# A minibinder against a Rhodobacterales thioesterase

The starting design was an 81-residue minibinder whose β-strands lay against a helix of a Rhodobacterales thioesterase and the loop following it. All structures and binding effects here came from computer modelling, with nothing measured.

Target sequence: MTDVPFLTPLSPNQQRAFGLTEPWPLALADRVRFAELDPLNHVNNVAYLIWFEGARVTYFKHVGLTTYTAPDSEPRIVIRRGEIDWLQEMRADEEYVVVTRTVDYRTTSFTLRQEIWSGGTVRAAFTCVIVLLMPDGSGRMPIPEPVRDRFHAVDGVERRVDAP

Starting design: NDVGREIDLLLTSLTDPLDIWLPVVATILERRGDFYRVRMPSGWIGTFRYTGDDRRDRFILRNARTNRVISEFRVRIERIN

This is the structural model for those sequences.
């Protein structure tokens, strides 16, 4: 059993102790719950998406896009499209880590990569395009400069010049 | 001699209206007096002179391949491990 704090972002050392050879910008540990199992005692496919969503919420707060406390003045964050791969089943009481990073960004959108790791292997992967909208939803909003700076320093990505 | 040691930094963008400081763990590549050069989690290179006055101390992030300046931050050292 890995001794990592749940619900608190893992440090690079804690990520390595879990078996991640290259640390990610955000890593969150948790354990499969009985309620997440299907009748065959495997984690149902919807549970992975719920875990990915929880990690995205933490990530958006972590990079300073939103506090989730001032919806009238904070950007609306929507998924435009996404692709999930369910790669390997998971069972009761497995410990897992959800990792999140930005892999590219444009003026009003960015692409996230997320993975769920357990037992030294990737169990599921999610790639999605996130679009920012004005607080009232009236149109797209540019990624704020402080958020772009964090993408540079931590995720290691620059503005993608070959796409709108 | 701190070369090779991890350094816990707090960085904030020069334009951050909320003054939110991002914790980052980097690796010290060079230290000369108050000057630091570090490898960031991105693999890119950060440099700064540290006086302890975060209104004046500037962290400069450069792409490791091109050496181009990407971003500038205010910086605090939290600890050297």
């Amino acid at each position: 059993m890995t001794d990592v704090p749940f619900l608190t972002p893992l440090s690079p050392n804690q990520q390595r102790a879990f078996g991640l050879t290259e640390p990610w910008p955000l890593a969150l540990a948790d354990r499969v719950r009985f309620a997440e199992l299907d009748p065959l005692n495997h984690v149902n496919n919807v549970a992975y998406l719920i875990w990915f969503e929880g990690a995205r919420v933490t990530y958006f707060k972590h990079v300073g896009l939103t506090t989730y406390t001032a919806p009238d003045s904070e950007p609306r964050i929507v998924i435009r499209r996404g692709e999930i791969d369910w790669l390997q089943e998971m069972r009761a009481d497995e410990e897992y880590v959800v990792v999140t990073r930005t892999v590219d960004y444009r003026t009003t959108s960015f692409t996230l990569r997320q993975e769920i790791w357990s037992g030294g292997t990737v169990r599921a992967a999610f790639t999605c395009v996130i679009v920012l909208l004005m607080p009232d939803g009236s149109g797209r909003m540019p990624i704020p400069e402080p958020v772009r700076d964090r993408f540079h320093a931590v995720d290691g990505v620059e503005r993608r010049v070959d796409a709108p | 001699n701190d070369v090779g040691r991890e350094i816990d930094l707090l960085l904030t963008s020069l334009t951050d209206p909320l003054d939110i400081w991002l914790p980052v763990v980097a690796t010290i590549l060079e230290r000369r007096g108050d000057f630091y050069r570090v490898r960031m989690p991105s693999g890119w290179i950060g440099t700064f002179r540290y006086t302890g006055d975060d209104r004046r101390d500037r962290f400069i992030l450069r792409n490791a391949r091109t050496n181009r300046v990407i971003s500038e931050f205010r910086v605090r050292i939290e600890r050297i491990n």

The main site ran from target E145 to E158. Below, residues in that range are the target's, and all others are the binder's unless stated. S13 and S71 hydrogen-bonded to D149, while L61 and F73 covered A153. Farther out, E6 formed a salt bridge with target R16, and R68 formed one with E158.

## The sheet over D149 and A153

The first mutant was I20→Q/V25→A/S71→E/F73→I. I20 had no stable contact, V25 touched target P12, S71 hydrogen-bonded to D149 and H152, and F73 lay over D149 and A153. With these changes, predicted recognition of the target deteriorated sharply, and no reliable pose emerged. Putting a carboxylate beside D149 may have been repulsive, though the four mutations could not be separated.

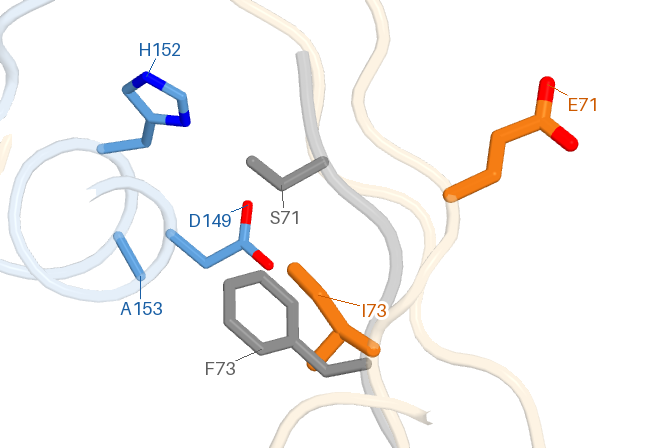
S71→E and F73→I, overlaid on the parent's pose near D149, H152 and A153, with old side chains gray, new ones orange and target residues blue. Here and below, any dashes link polar atoms that lie close in one sampled model; the discussion ignores those that don't recur across predictions.

L61→F changed a strand 5 leucine that rested on H152 and A153. It appeared to impair predicted binding severely, leaving no trustworthy placement. Both side chains are hydrophobic, so shape was the likelier problem: a rigid ring may not have fitted so close to the helix.

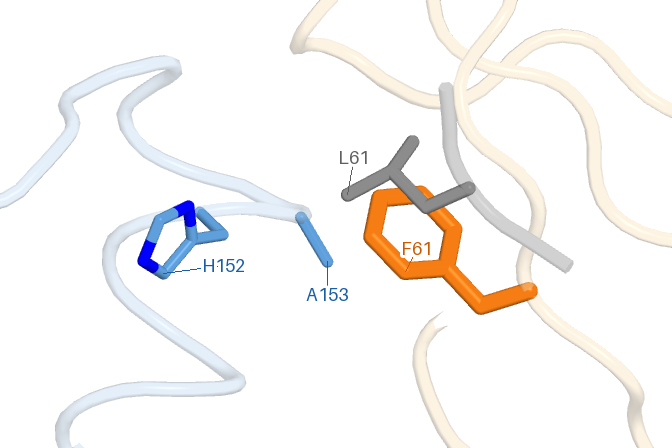
L61→F beside target H152 and A153.

## The ends of the site, E145 and E158

T15→S trimmed a loop residue that touched and hydrogen-bonded to E145. In this mutant, the modelled association was about as strong as in the parent, which was kept. Serine made the same contacts, suggesting that the methyl group contributed little.

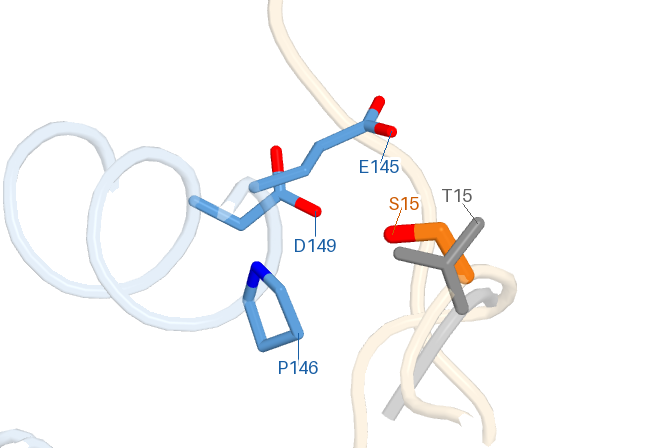
T15→S near target E145, P146 and D149.

I70→L altered a strand 6 residue lying against H152. It appeared beneficial to predicted binding, and this mutant became the parent. L70 retained H152, reached E158 and made a backbone hydrogen bond to H152, while V25 lost touch with target P12. Moving the branch point away from the backbone probably let the strand settle better.

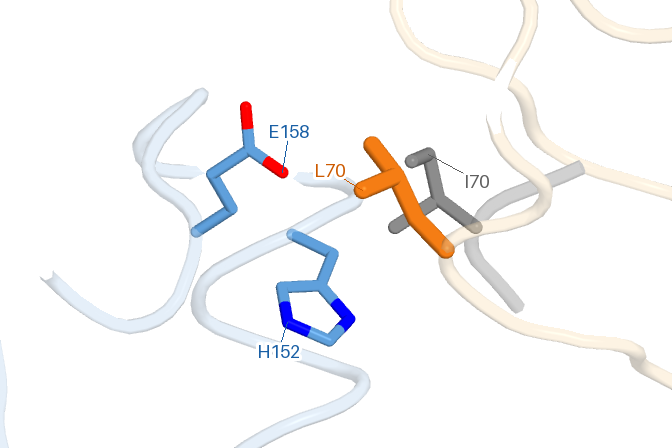
I70→L with target H152 and E158.

## Along the helix and its flanking loop

Next came L22→F/S42→N/L70→I/S71→K. In the parent, L22 touched R150 and V154, S42 skimmed the end of the helix, and L70 and S71 held their hydrogen bonds. Expected recognition fell steeply, despite many new contacts. F22 lay on D149, R150 and A153, N42 hydrogen-bonded to the backbone of H152, A153 and V154, and K71 formed salt bridges with E145 and D149.

However, the hydrogen bonds from positions 70 and 71 to H152 vanished, and S13 lost both P146 and D149. Exposed salt bridges may have been poor compensation for that close-fitting network, but no one mutation could be blamed.

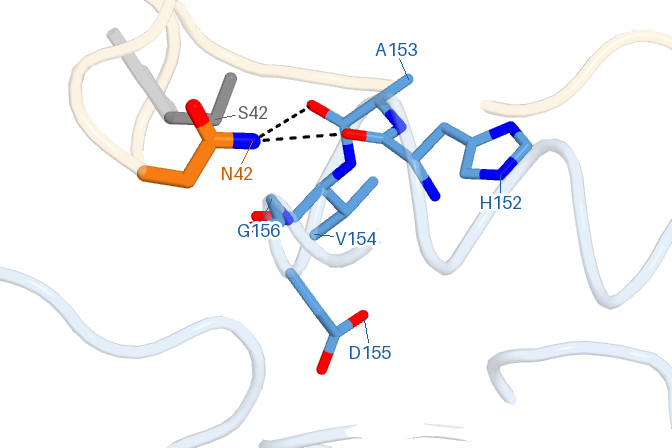
S42→N beside target residues H152 through G156.

S13→N/P17→K/L70→I/F73→R replaced the serine contacting P146 and D149, a proline grazing P146, the leucine on H152 and E158, and the ring over D149 and A153. It appeared to weaken modelled binding greatly, with no dependable pose. The set reversed an earlier gain and probably disturbed the packing around D149, even though arginine offered a complementary charge.

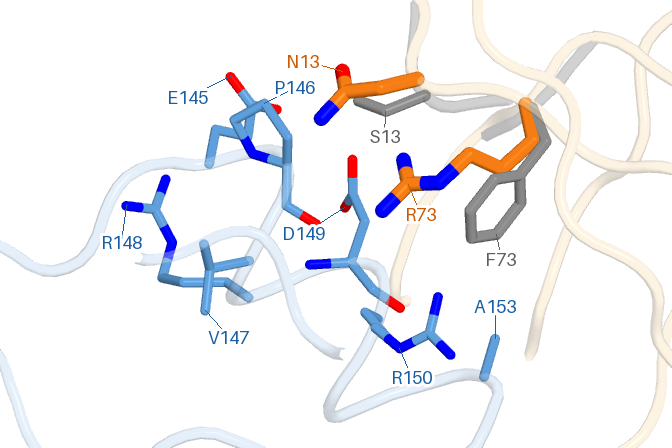
F73→R and S13→N, overlaid on the parent's pose near target E145, P146, D149, R150 and A153.

In D16→S/L18→D/V25→E/S42→T, the old D16 rested on P146, L18 and V25 had no persistent contacts, and S42 only brushed H152, A153, V154 and G156. This mutant's predicted association was stronger than the parent's, and all four mutations were carried forward.

T42 now packed against V154 and G156, S16 hardly reached P146, and D18 and E25 made no lasting contact. Threonine's extra methyl was a plausible contributor, as was removing an acid near an acidic stretch of the target. Neither was tested alone.

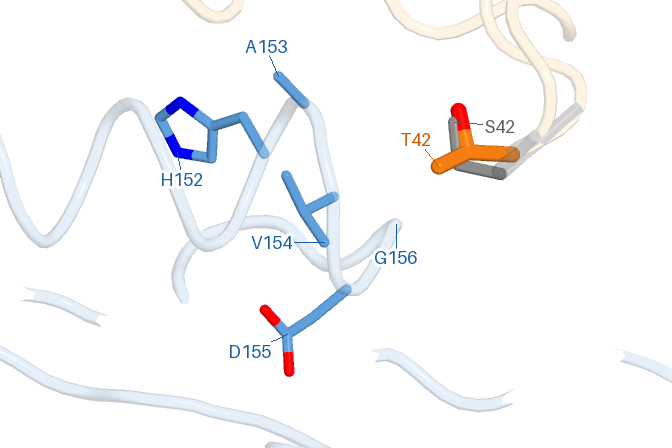
S42→T beside the target's H152 to G156 segment, including V154.

## Around D149, H152 and V154

L22→K/T42→V/S71→H/F73→H changed the leucine now touching only V154, the threonine on V154 and G156, the serine bridging D149 and H152, and the ring on D149. It appeared highly detrimental to predicted binding, and the complex could not be modelled with confidence. A charge beside V154 or a bulky ring at position 71 could each have interfered.

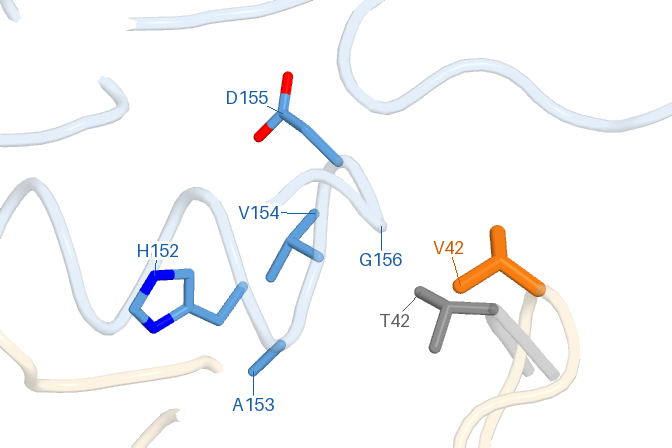
T42→V, overlaid on the parent's pose near target H152 through G156.

S13→N/L22→Q/M40→Y/E72→F replaced S13 on P146 and D149 and L22 on V154, along with M40 and E72, which just grazed A153 and D149 respectively. Computed recognition dropped far below the parent's, without a reliable pose. Asparagine may have been too large for the serine's place, and glutamine would have been a less hydrophobic partner for V154.

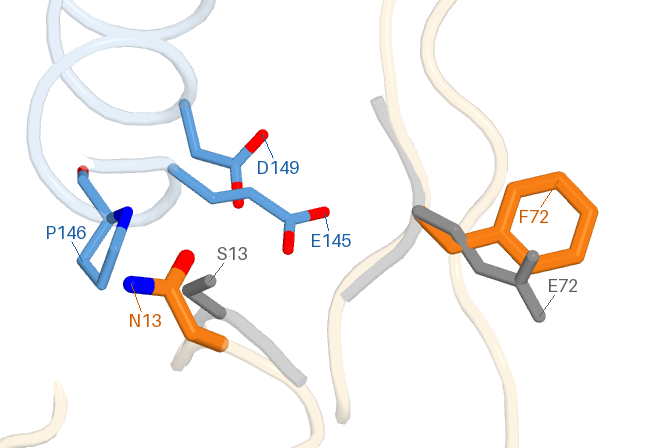
S13→N and E72→F, overlaid on the parent's pose near target E145, P146 and D149.

S13→V/L61→V/L70→M/S71→P altered both serines bonded to D149 and both leucines against H152. It appeared to damage predicted binding badly, and no convincing placement was found. Both hydroxyls were gone, and proline may also have distorted strand 6.

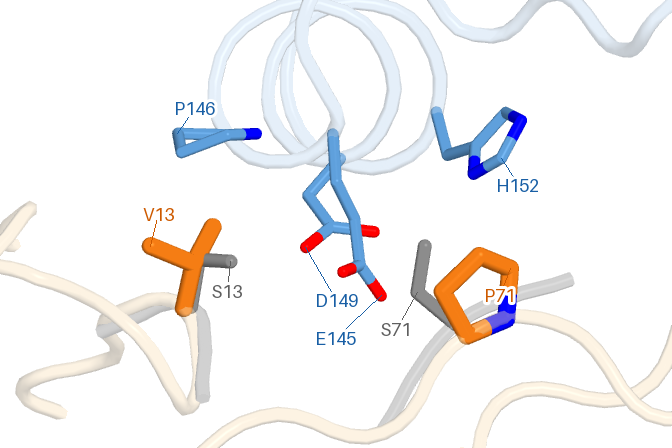
S13→V and S71→P, overlaid on the parent's pose near target E145, P146, D149 and H152.

For S16→A/M40→Q/W44→R/S71→K, the old S16 and M40 lightly touched P146 and A153 respectively. W44 lay on G156 and hydrogen-bonded to the H152 backbone, and S71 bridged D149 and H152. The mutant's modelled association was much weaker than the parent's, and its pose was uncertain. Losing tryptophan's flat surface or the small serine could have been responsible.

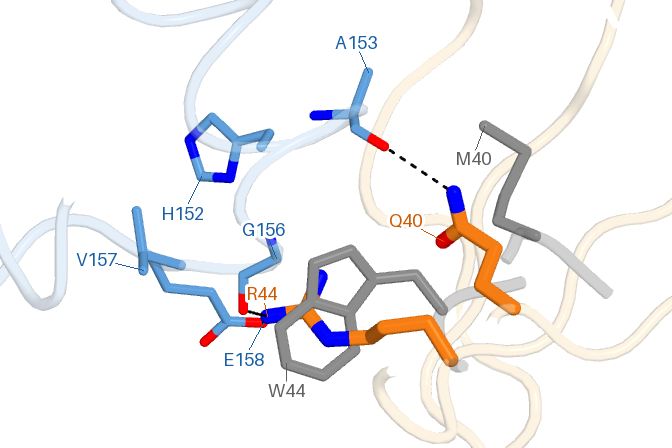
W44→R and M40→Q near target H152, A153, G156, V157 and E158.

## The helix face from E145 to V154

T15→S was tried again on the newer parent, where T15 still touched and hydrogen-bonded to E145. It appeared inconsequential for predicted binding and was not kept. S15 preserved those interactions and also touched P146, again suggesting that either hydroxyl would serve.

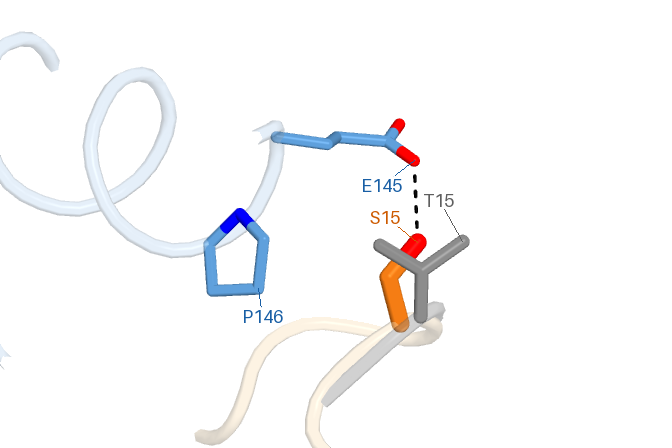
T15→S with target E145 and P146.

S13→A/L61→Q/S71→T/E72→Q changed the two serines on D149, the leucine on H152 and A153, and the glutamate skimming D149. Expected recognition deteriorated greatly, with no credible pose. Alanine removed a hydrogen-bond donor and glutamine made a hydrophobic contact polar, so the result said little about threonine at position 71.

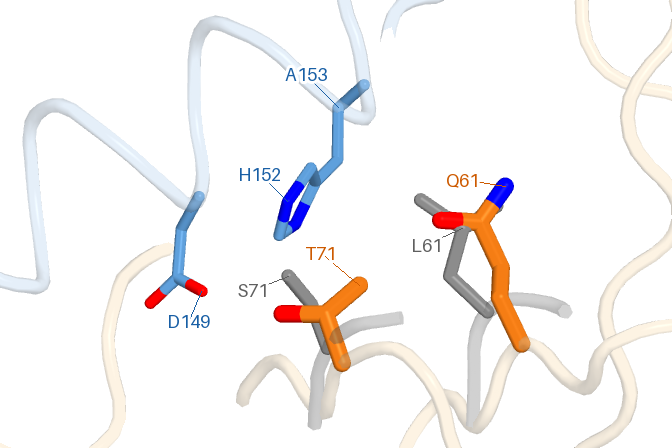
S71→T and L61→Q, overlaid on the parent's pose near target D149, H152 and A153.

L22→F, on its own, enlarged the strand 2 residue touching V154. It appeared to improve predicted binding, and the mutant became the parent. F22 spread across R150, A153 and V154, probably covering more nonpolar surface than leucine could. The same mutation had been in an earlier, much poorer mutant, which showed how a combination can hide a useful change.

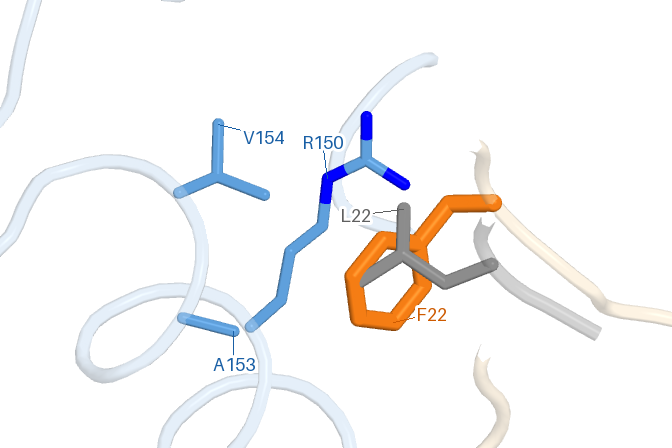
L22→F against target R150, A153 and V154.

E72→M replaced a glutamate that scarcely reached D149. In this mutant, the computed association was about as strong as in the parent, so E72 stayed. M72 made no sustained contact, consistent with a side chain lying outside the interface.

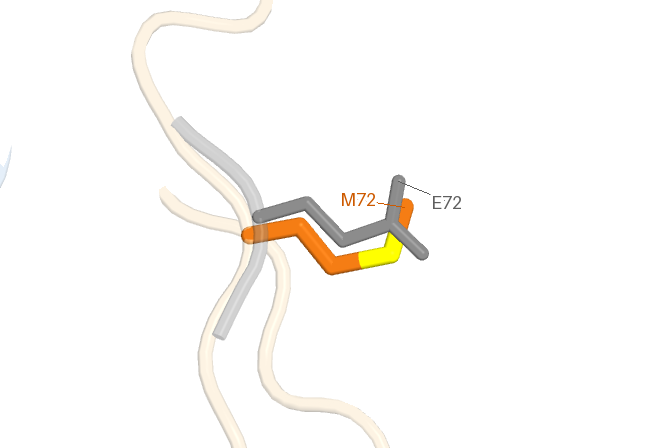
E72→M, with no target residue near enough to draw.

## What the target's surface favored

The best design carried D16→S/L18→D/L22→F/V25→E/S42→T/I70→L. Its interface was modelled confidently, and its predicted binding was far better than the starting design's.

Final design: NDVGREIDLLLTSLTSPDDIWFPVEATILERRGDFYRVRMPTGWIGTFRYTGDDRRDRFILRNARTNRVLSEFRVRIERIN

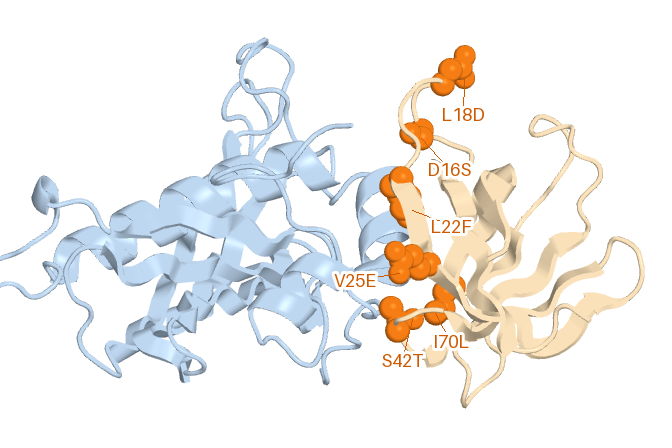
The whole final complex, with the target pale blue, the binder pale orange and side chains that differ from the start as orange spheres.

The predictions favored small hydroxyl side chains facing the acidic part of the helix: S13 on D149, S71 on D149 and H152, and threonine or serine at position 15 on E145. Every mutant that changed S13 or S71 fared far worse, although each also carried other mutations.

Around these, the predictions favored closely fitted hydrophobic residues: leucine at 61 on H152 and A153, leucine at 70 on H152 and E158, and phenylalanine at 22 across R150, A153 and V154. Single mutations supported all three choices. The evidence was less direct for F73 over D149 and A153, T42 on V154 and G156, and W44 on G156. At the edges of the final interface, N63 hydrogen-bonded to E158 and E25 touched target P12, while position 72 tolerated methionine.

The predictions argued against phenylalanine at 61 and, more tentatively, against polar or charged replacements for the packing residues, or trading the serine hydrogen bonds for long charged side chains.